The binder covered a largely acidic surface on a DUF7716 domain-containing protein from Acinetobacter, where aspartates and glutamates lay among exposed aromatic side chains on helices, strands and loops. Every complex described here was modeled, and every binding outcome was predicted from those models rather than measured.

Target sequence: MIQIVTIRDLYETVIRAKENEWVYVNLIAWNKSPKESIFFIISEEEVDNLPDEKVYESDDGAFLPIELQELYLSPWMEIGTLKGVIENLKLISNNFNDETFIQGINYYREYDTFLDA

Starting minibinder, 86 residues: MRVYYGQNLKYKYRLEVEDSISDEEAEKLLDRVFKKFDNVIRIIIIQEGDSYKIYFMDANGKLYVGSVRVLYTREERRERRAAAQQ

Structure prediction before any mutation:
Amino acid sequence: MIQIVTIRDLYETVIRAKENEWVYVNLIAWNKSPKESIFFIISEEEVDNLPDEKVYESDDGAFLPIELQELYLSPWMEIGTLKGVIENLKLISNNFNDETFIQGINYYREYDTFLDA
Amino acid sequence: MRVYYGQNLKYKYRLEVEDSISDEEAEKLLDRVFKKFDNVIRIIIIQEGDSYKIYFMDANGKLYVGSVRVLYTREERRERRAAAQQ
Repeated sequence: MIQIVTIRDLYETVIRAKENEWVYVNLIAWNKSPKESIFFIISEEEVDNLPDEKVYESDDGAFLPIELQELYLSPWMEIGTLKGVIENLKLISNNFNDETFIQGINYYREYDTFLDA
Repeated sequence: MRVYYGQNLKYKYRLEVEDSISDEEAEKLLDRVFKKFDNVIRIIIIQEGDSYKIYFMDANGKLYVGSVRVLYTREERRERRAAAQQ
């Protein structure tokens, strides 16, 4: 699993990551303060390789490593979607930064489409 | 692909669902769309790996793409991974 503690590092990681993997966050923390969110990329393979006693089921029905249980993680964004958000923002603006990245993510999550120029 | 026709409020819609996706799961995914949008006229639901992809179009012709995490039991995921590697 990959732990990511800043929006900047999330951007850098998403560029290199596999499109079909998912990012997990605490949704309450994301909604309250996106810049202070902690992000996790967790593959199904790594969870499937854990003994059953090392796995828990989240409230969303995801199976995750038990050491993450107190973080209350939920599936948040697919890597492929995040790549699309980044590409779209670069097309519509020269001012890509942490604030515009957060704005693009939140727009996509609300409307299932990308920001317009 | 299975094709269904329905109506949400005043808008008739056409729904296409990949055969591997149960009607129960497709209904949940469709409800997600209609909670946000009431003017959708075409929806396509397919599975790409660990994601359901929901391609939909509103009455004005604007296109959208939703992505929803597929949630399988541990046994189901192991079975699907083994089959894909065969």

The binder's first helix and following loop met the target around Y111 and D112. Its fourth and fifth strands ran from there across target E78 and W22, and its second helix reached target D48, D52 and F63. Each mutant carried substitutions in the binder and was compared with the running best, initially the starting design.

The mutant R32N, Y64I ranked worse. R32 in the first helix had formed a salt bridge with target D112, while Y64 in the fifth strand had rested against target D112 and T113. Neutral asparagine could not keep that bridge, a plausible cost, but the mutant had no reliable pose from which to read new contacts.

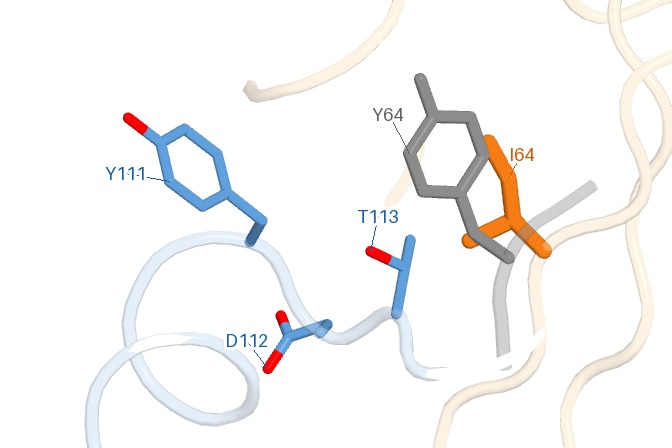
Y64I beside target Y111, D112 and T113, with the old side chain gray, the new one orange and target residues blue. Only one of the repeated predictions is pictured each time, with dashes for its possible hydrogen bonds; the discussion ignores those that don't recur across predictions.

With F37N, S51R and V65D, computed binding went down. Loop residue F37 had leaned on target Y111, and S51 in the fourth strand had hydrogen-bonded to target W22 and E78. V65 had bonded through its backbone to target Y108 and D112. The new arrangement was uncertain, but a lost ring, a bulky arginine or an aspartate ill suited to a strand could each have hurt.

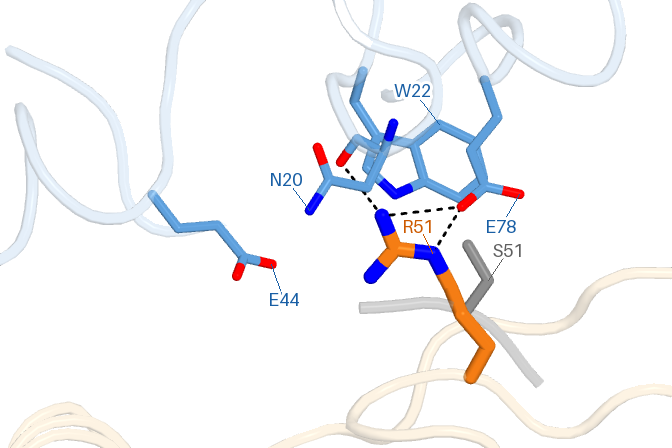
S51R among target N20, W22, E44 and E78.

R77V, R78H and R81E, all in the second helix, came out behind in the prediction. R77 had paired with target D48, R81 had only grazed it, and R78 had no steady partner. No dependable complex emerged. Removing arginines and adding a carboxylate probably made the helix a poorer match for this acidic patch.

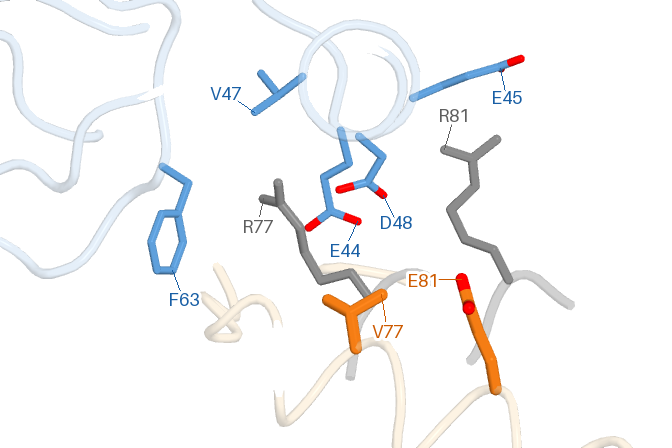
R77V and R81E, laid onto the earlier pose, near target E44, E45 and D48.

Combining S67H with R77H also ranked worse. S67 in the fifth strand had hydrogen-bonded to target E78. Histidine may have been too large there, and too short and weakly charged to replace the bridge from R77 to target D48, though neither ring could be placed with confidence.

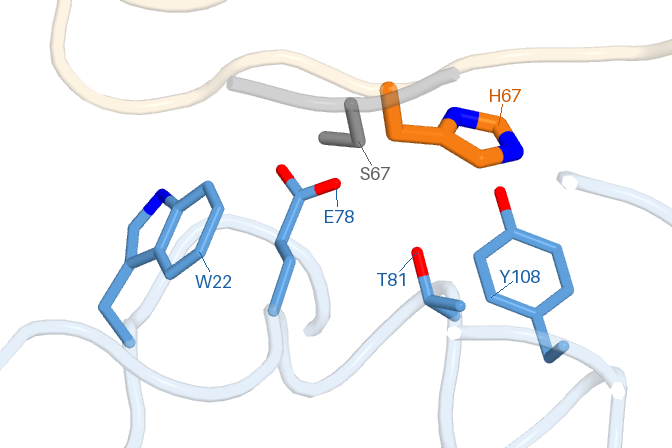
S67H, laid onto the earlier pose, with target W22, E78, T81 and Y108.

Computed binding fell for F56D, K62R and R74K. F56 in the fourth strand had lain against target D112, so aspartate there risked charge repulsion. K62 had only skimmed the target, whereas R74 in the second helix had bridged to target D52 and rested on target F63. Lysine kept the charge without arginine's flat guanidinium group, and the resulting contacts were unresolved.

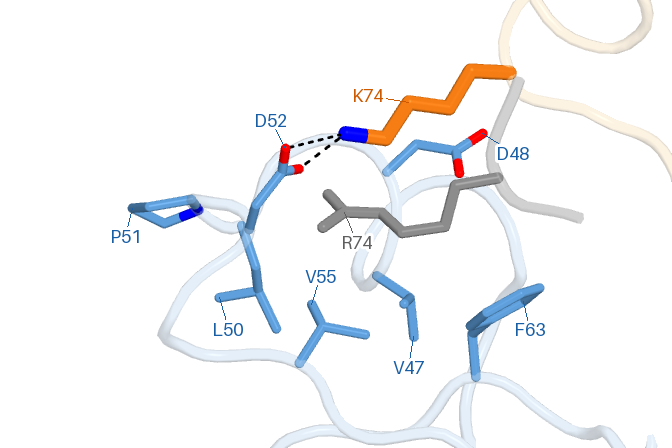
R74K near target V47, L50, D52, V55 and F63.

The V68F, R74F mutant came out behind in the prediction. V68 in the fifth strand had only brushed target W22. Phenylalanine at 74 might in principle have packed against target F63, but it could not form the salt bridge to target D52, and the model gave no trustworthy placement for either new ring.

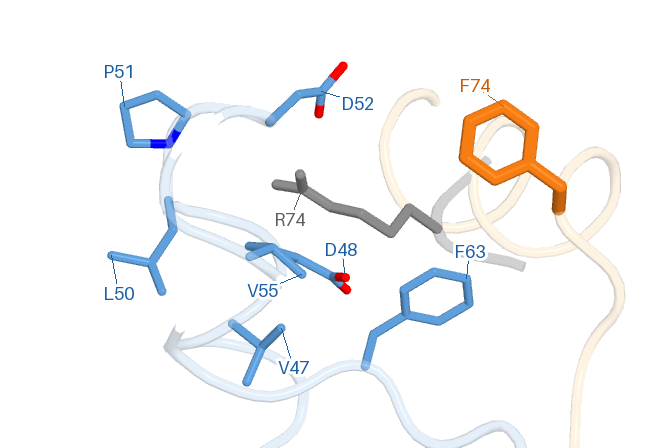
R74F, laid onto the earlier pose, beside target D52, V55 and F63.

R32Y together with S67H ranked worse. The original side chains had both engaged carboxylates, R32 with target D112 and S67 with target E78. Tyrosine removed a complementary charge and histidine added bulk. With the pose in doubt, either remained a possible cause.

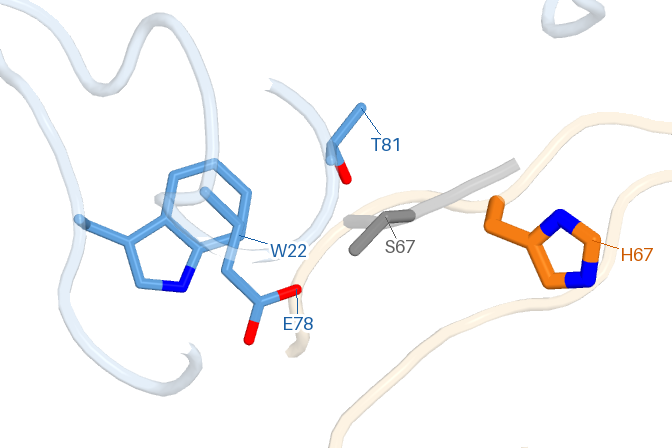
S67H beside target W22, E78 and T81.

For Y72W with R77V, computed binding went down. Y72, in the loop before the second helix, had made only glancing contact with target F63. The mutant found no convincing fit, and nothing suggested that a larger ring made up for losing the charge that had paired R77 with target D48.

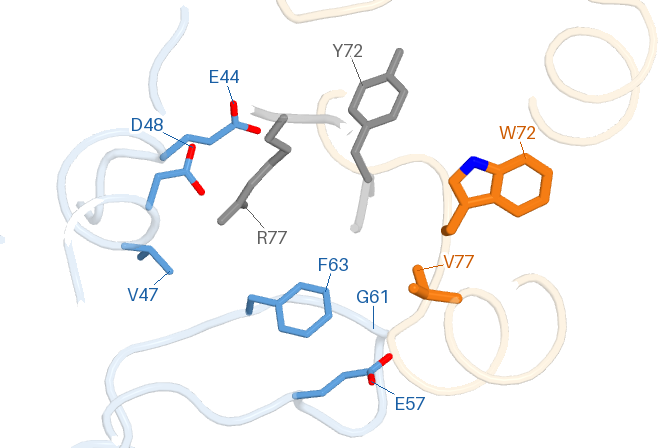
R77V and Y72W, laid onto the earlier pose, with target D48, E57 and F63.

S67T and R74N left the mutant behind in the prediction. Threonine retained a hydroxyl like the one that had bonded to target E78, but added a methyl group. Asparagine lacked the charge and reach that R74 had brought to target D52 and F63. That looked the harsher substitution, although the uncertain complex could not confirm it.

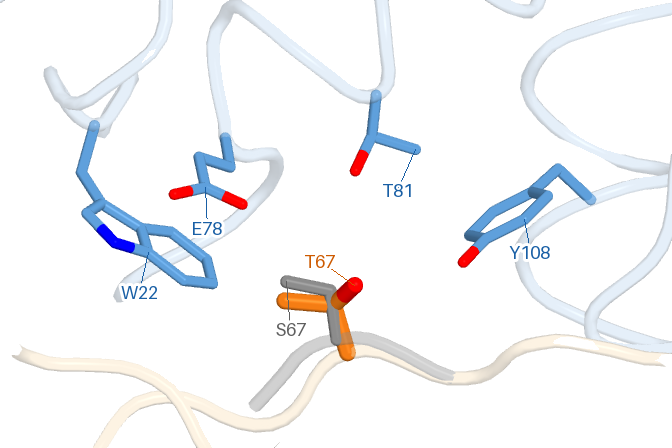
S67T with target W22, E78, T81 and Y108.

A mutant carrying V65S, S67I and R81N ranked worse. Isoleucine had no hydroxyl for target E78, and serine may have loosened the strand whose backbone met target Y108 and D112. R81 had been at the fringe of target D48. The new contacts could not be established.

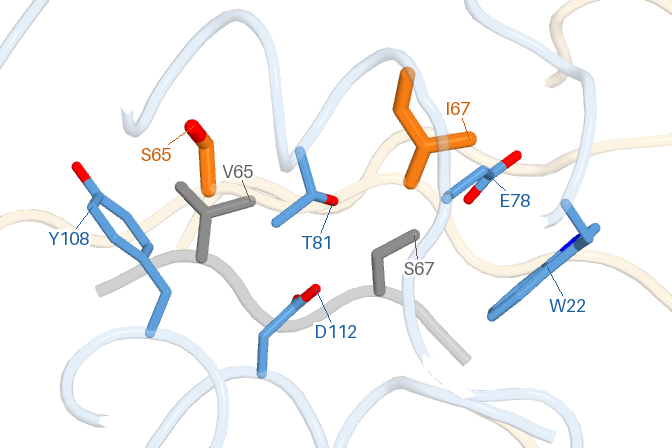
S67I and V65S near target W22, E78, Y108 and D112.

Computed binding dropped with T73Y and R78M. Loop residue T73 had scarcely reached target F63, and R78 had held no lasting contact. These sparse contacts did not explain the result, and the mutant offered no reliable geometry to inspect.

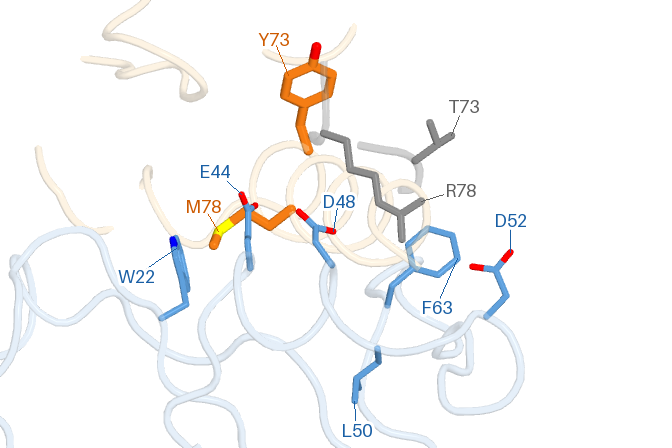
T73Y and R78M, laid onto the earlier pose, near target D48, D52 and F63.

V68M with R81H came out behind in the prediction. V68 and R81 had only lightly touched target W22 and D48, respectively, and the new pose was unsettled. Reduced positive charge near the acidic patch may have mattered, but no firm contact accounted for the decline.

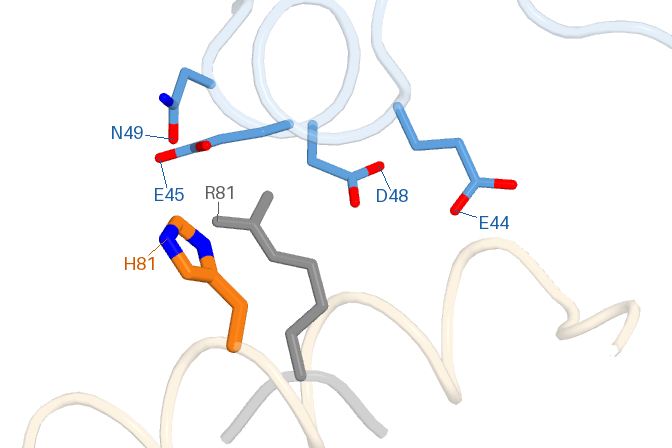
R81H near target E44, E45, D48 and N49.

The combination F37R, S67T and R78E ranked worse. It removed the ring that had lain on target Y111, added a branch beside target E78, and reversed a charge on the helix facing the target's aspartates. Any of these could have contributed, and the model was too uncertain to distinguish them.

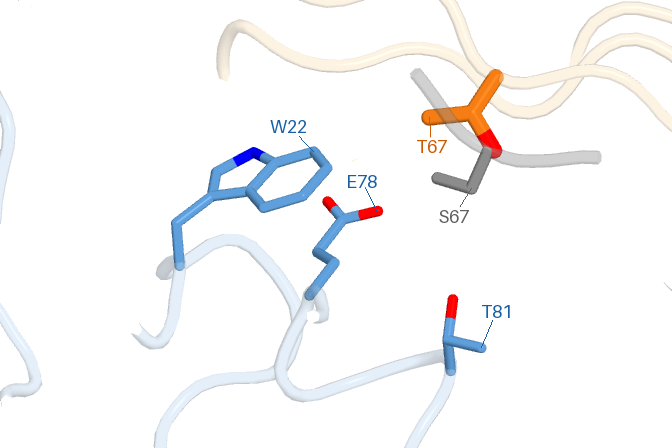
S67T next to target W22, E78 and T81.

With D50N, F56Y and V68M, computed binding went down. Loop residue D50 had sat close to the like charge of target E44, F56 against target D112, and V68 at the edge of target W22. An amide and an added hydroxyl seemed chemically reasonable near carboxylates, so the old contacts left the outcome unexplained, and no credible new pose was found.

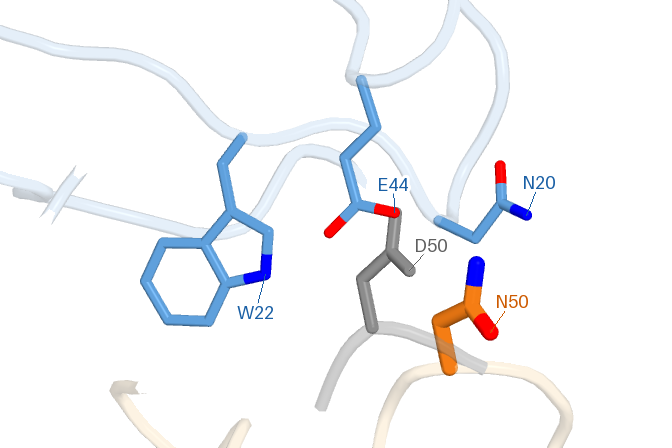
D50N, laid onto the earlier pose, with target N20, W22 and E44.

The mutant Y64K, R69P ranked far better. In the fifth strand, K64 kept the tyrosine's contact with target T113 but not with D112. P69 still lay against target W22 and P75, while giving up arginine's hydrogen bond to target Y24 and its packing and salt bridge with target E44. The binder shifted, and its R32 left target D112 for L115 and D116.

Lysine may have suited the acidic surroundings, and proline may have stiffened the strand end while offering a compact surface to the tryptophan. The contacts alone did not explain so large a gain, and neither substitution was tested alone. Both were carried forward in the new running best.

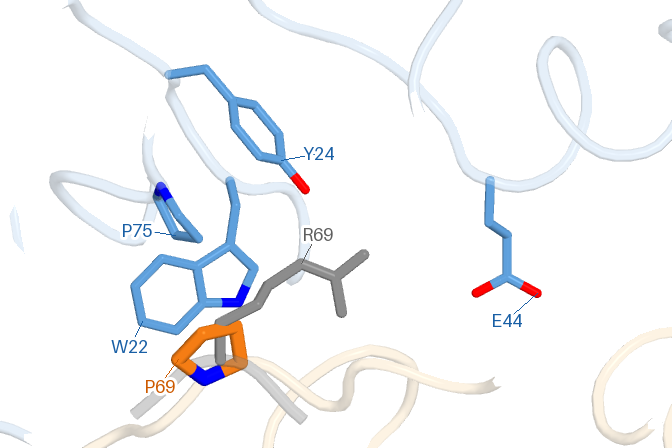
R69P among target W22, Y24, E44 and P75.

Adding D50N, F56Y and R81K sent computed binding sharply up. At position 50, a backbone hydrogen bond to target W22 and the close approach to target E44 gave way to a hydrogen bond with the backbone of target N20, plausibly relieving repulsion. F56 had been resting on target T113 and L115, whereas Y56 packed against and hydrogen-bonded to target D112. K81 added a salt bridge to the existing contact with target D48.

The pose moved again, bringing binder R32 and K36 into salt bridges with target D112 and binder F37 onto target Y111. All three substitutions entered the running best. D50N and F56Y had earlier fared worse alongside V68M, so their value apparently depended on the accompanying residues.

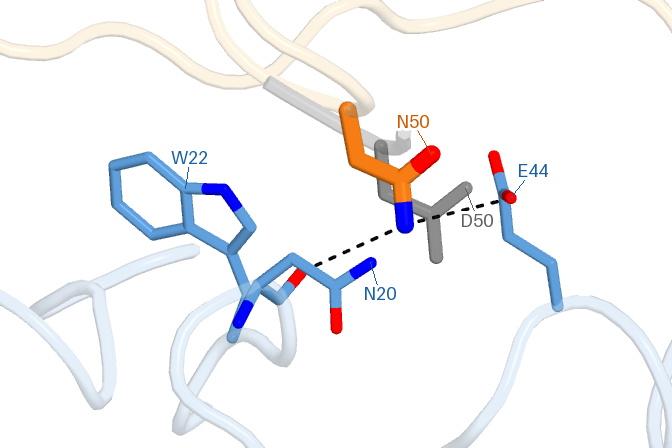
D50N beside target N20, W22 and E44.

F37H with P69K came out about level in the prediction. H37 preserved the packing on target Y111 and added a hydrogen bond to its backbone. K69 kept contact with target W22 and P75 and formed a salt bridge with target E44. Elsewhere, binder R74 gained a bridge to target E57 but lost its bonds to the backbone of target V47 and L50, and binder N50 released target N20. Gains and losses may have cancelled, and the running best was retained.

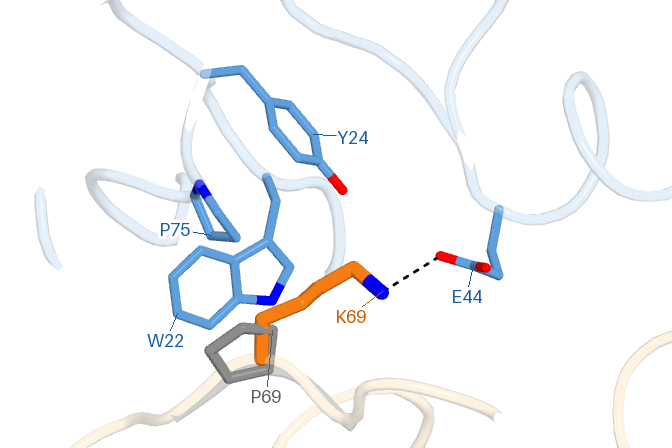
P69K with target W22, Y24, E44 and P75.

K53R and R74G ranked worse and were not kept. In the fourth strand, R53 maintained lysine's salt bridge to target E78. G74, however, only grazed target F63, where arginine had bonded to the backbone of target V47 and L50, paired with D52 and lain across V55 and F63. Binder R77 moved toward the vacated site at the expense of contacts with target E44 and D48. Glycine was therefore the likelier cause.

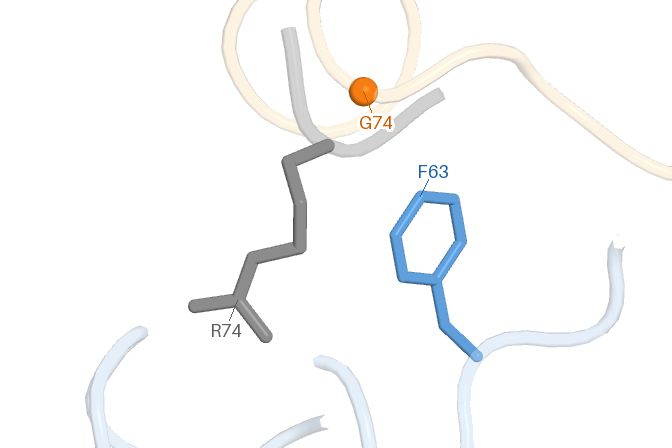
R74G near target F63, with the old binder laid onto the new pose.

With R32K and K36N, computed binding went far down, and the running best stood. Both original residues had formed salt bridges with target D112, and K36 had also bonded to the backbone of target R109. Their replacements merely brushed target F114. Binder Y56 lost its hold on target D112, and binder F37 moved from target Y111 to F114. The original basic pair thus seemed to position this whole end of the interface.

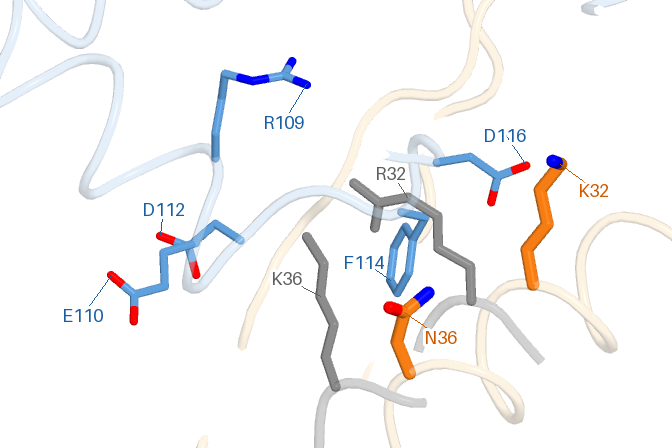
K36N and R32K near target R109, D112 and F114.

The best design overall carried D50N, F56Y, Y64K, R69P and R81K. It ranked far better than the start, and its interface was predicted with confidence.

Final sequence: MRVYYGQNLKYKYRLEVEDSISDEEAEKLLDRVFKKFDNVIRIIIIQEGNSYKIYYMDANGKLKVGSVPVLYTREERRERKAAAQQ

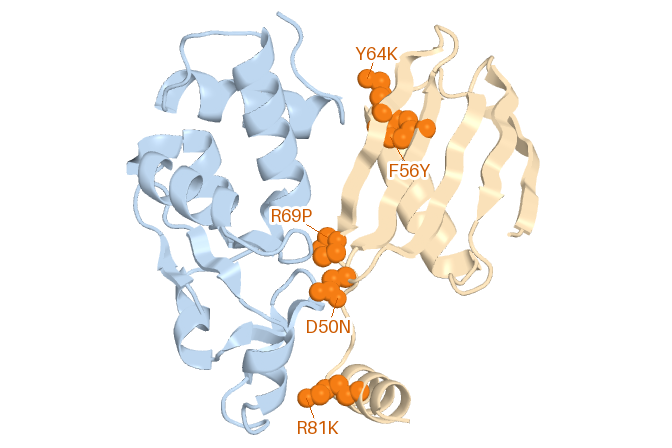
The whole final complex, with the target pale blue, the binder pale orange and side chains that differ from the start as orange spheres.

The predictions favored a binder that surrounded target D112 with complementary groups: long basic side chains at 32 and 36, a tyrosine hydroxyl at 56, lysine at 64 and the strand backbone of V65. A ring at binder position 37, phenylalanine or histidine, covered target Y111. In the center, small hydroxyl residues at 51 and 67 and a basic residue at 53 served target E78, while proline at 69 lay against target W22 and P75, with lysine apparently tolerated. Neutral asparagine at 50 avoided a like charge beside target E44. On the second helix, arginine at 74 combined charge pairing, hydrogen bonding and packing, supported by R77, R78 and K81 facing target E44, D48 and D52.

The predictions disfavored mutants that stripped positive charge from either helix, placed carboxylates opposite the acidic surface, or enlarged the serines facing target W22 and E78. Because substitutions always came in groups, these preferences applied most securely to the combinations, and the role of each single side chain remained an inference.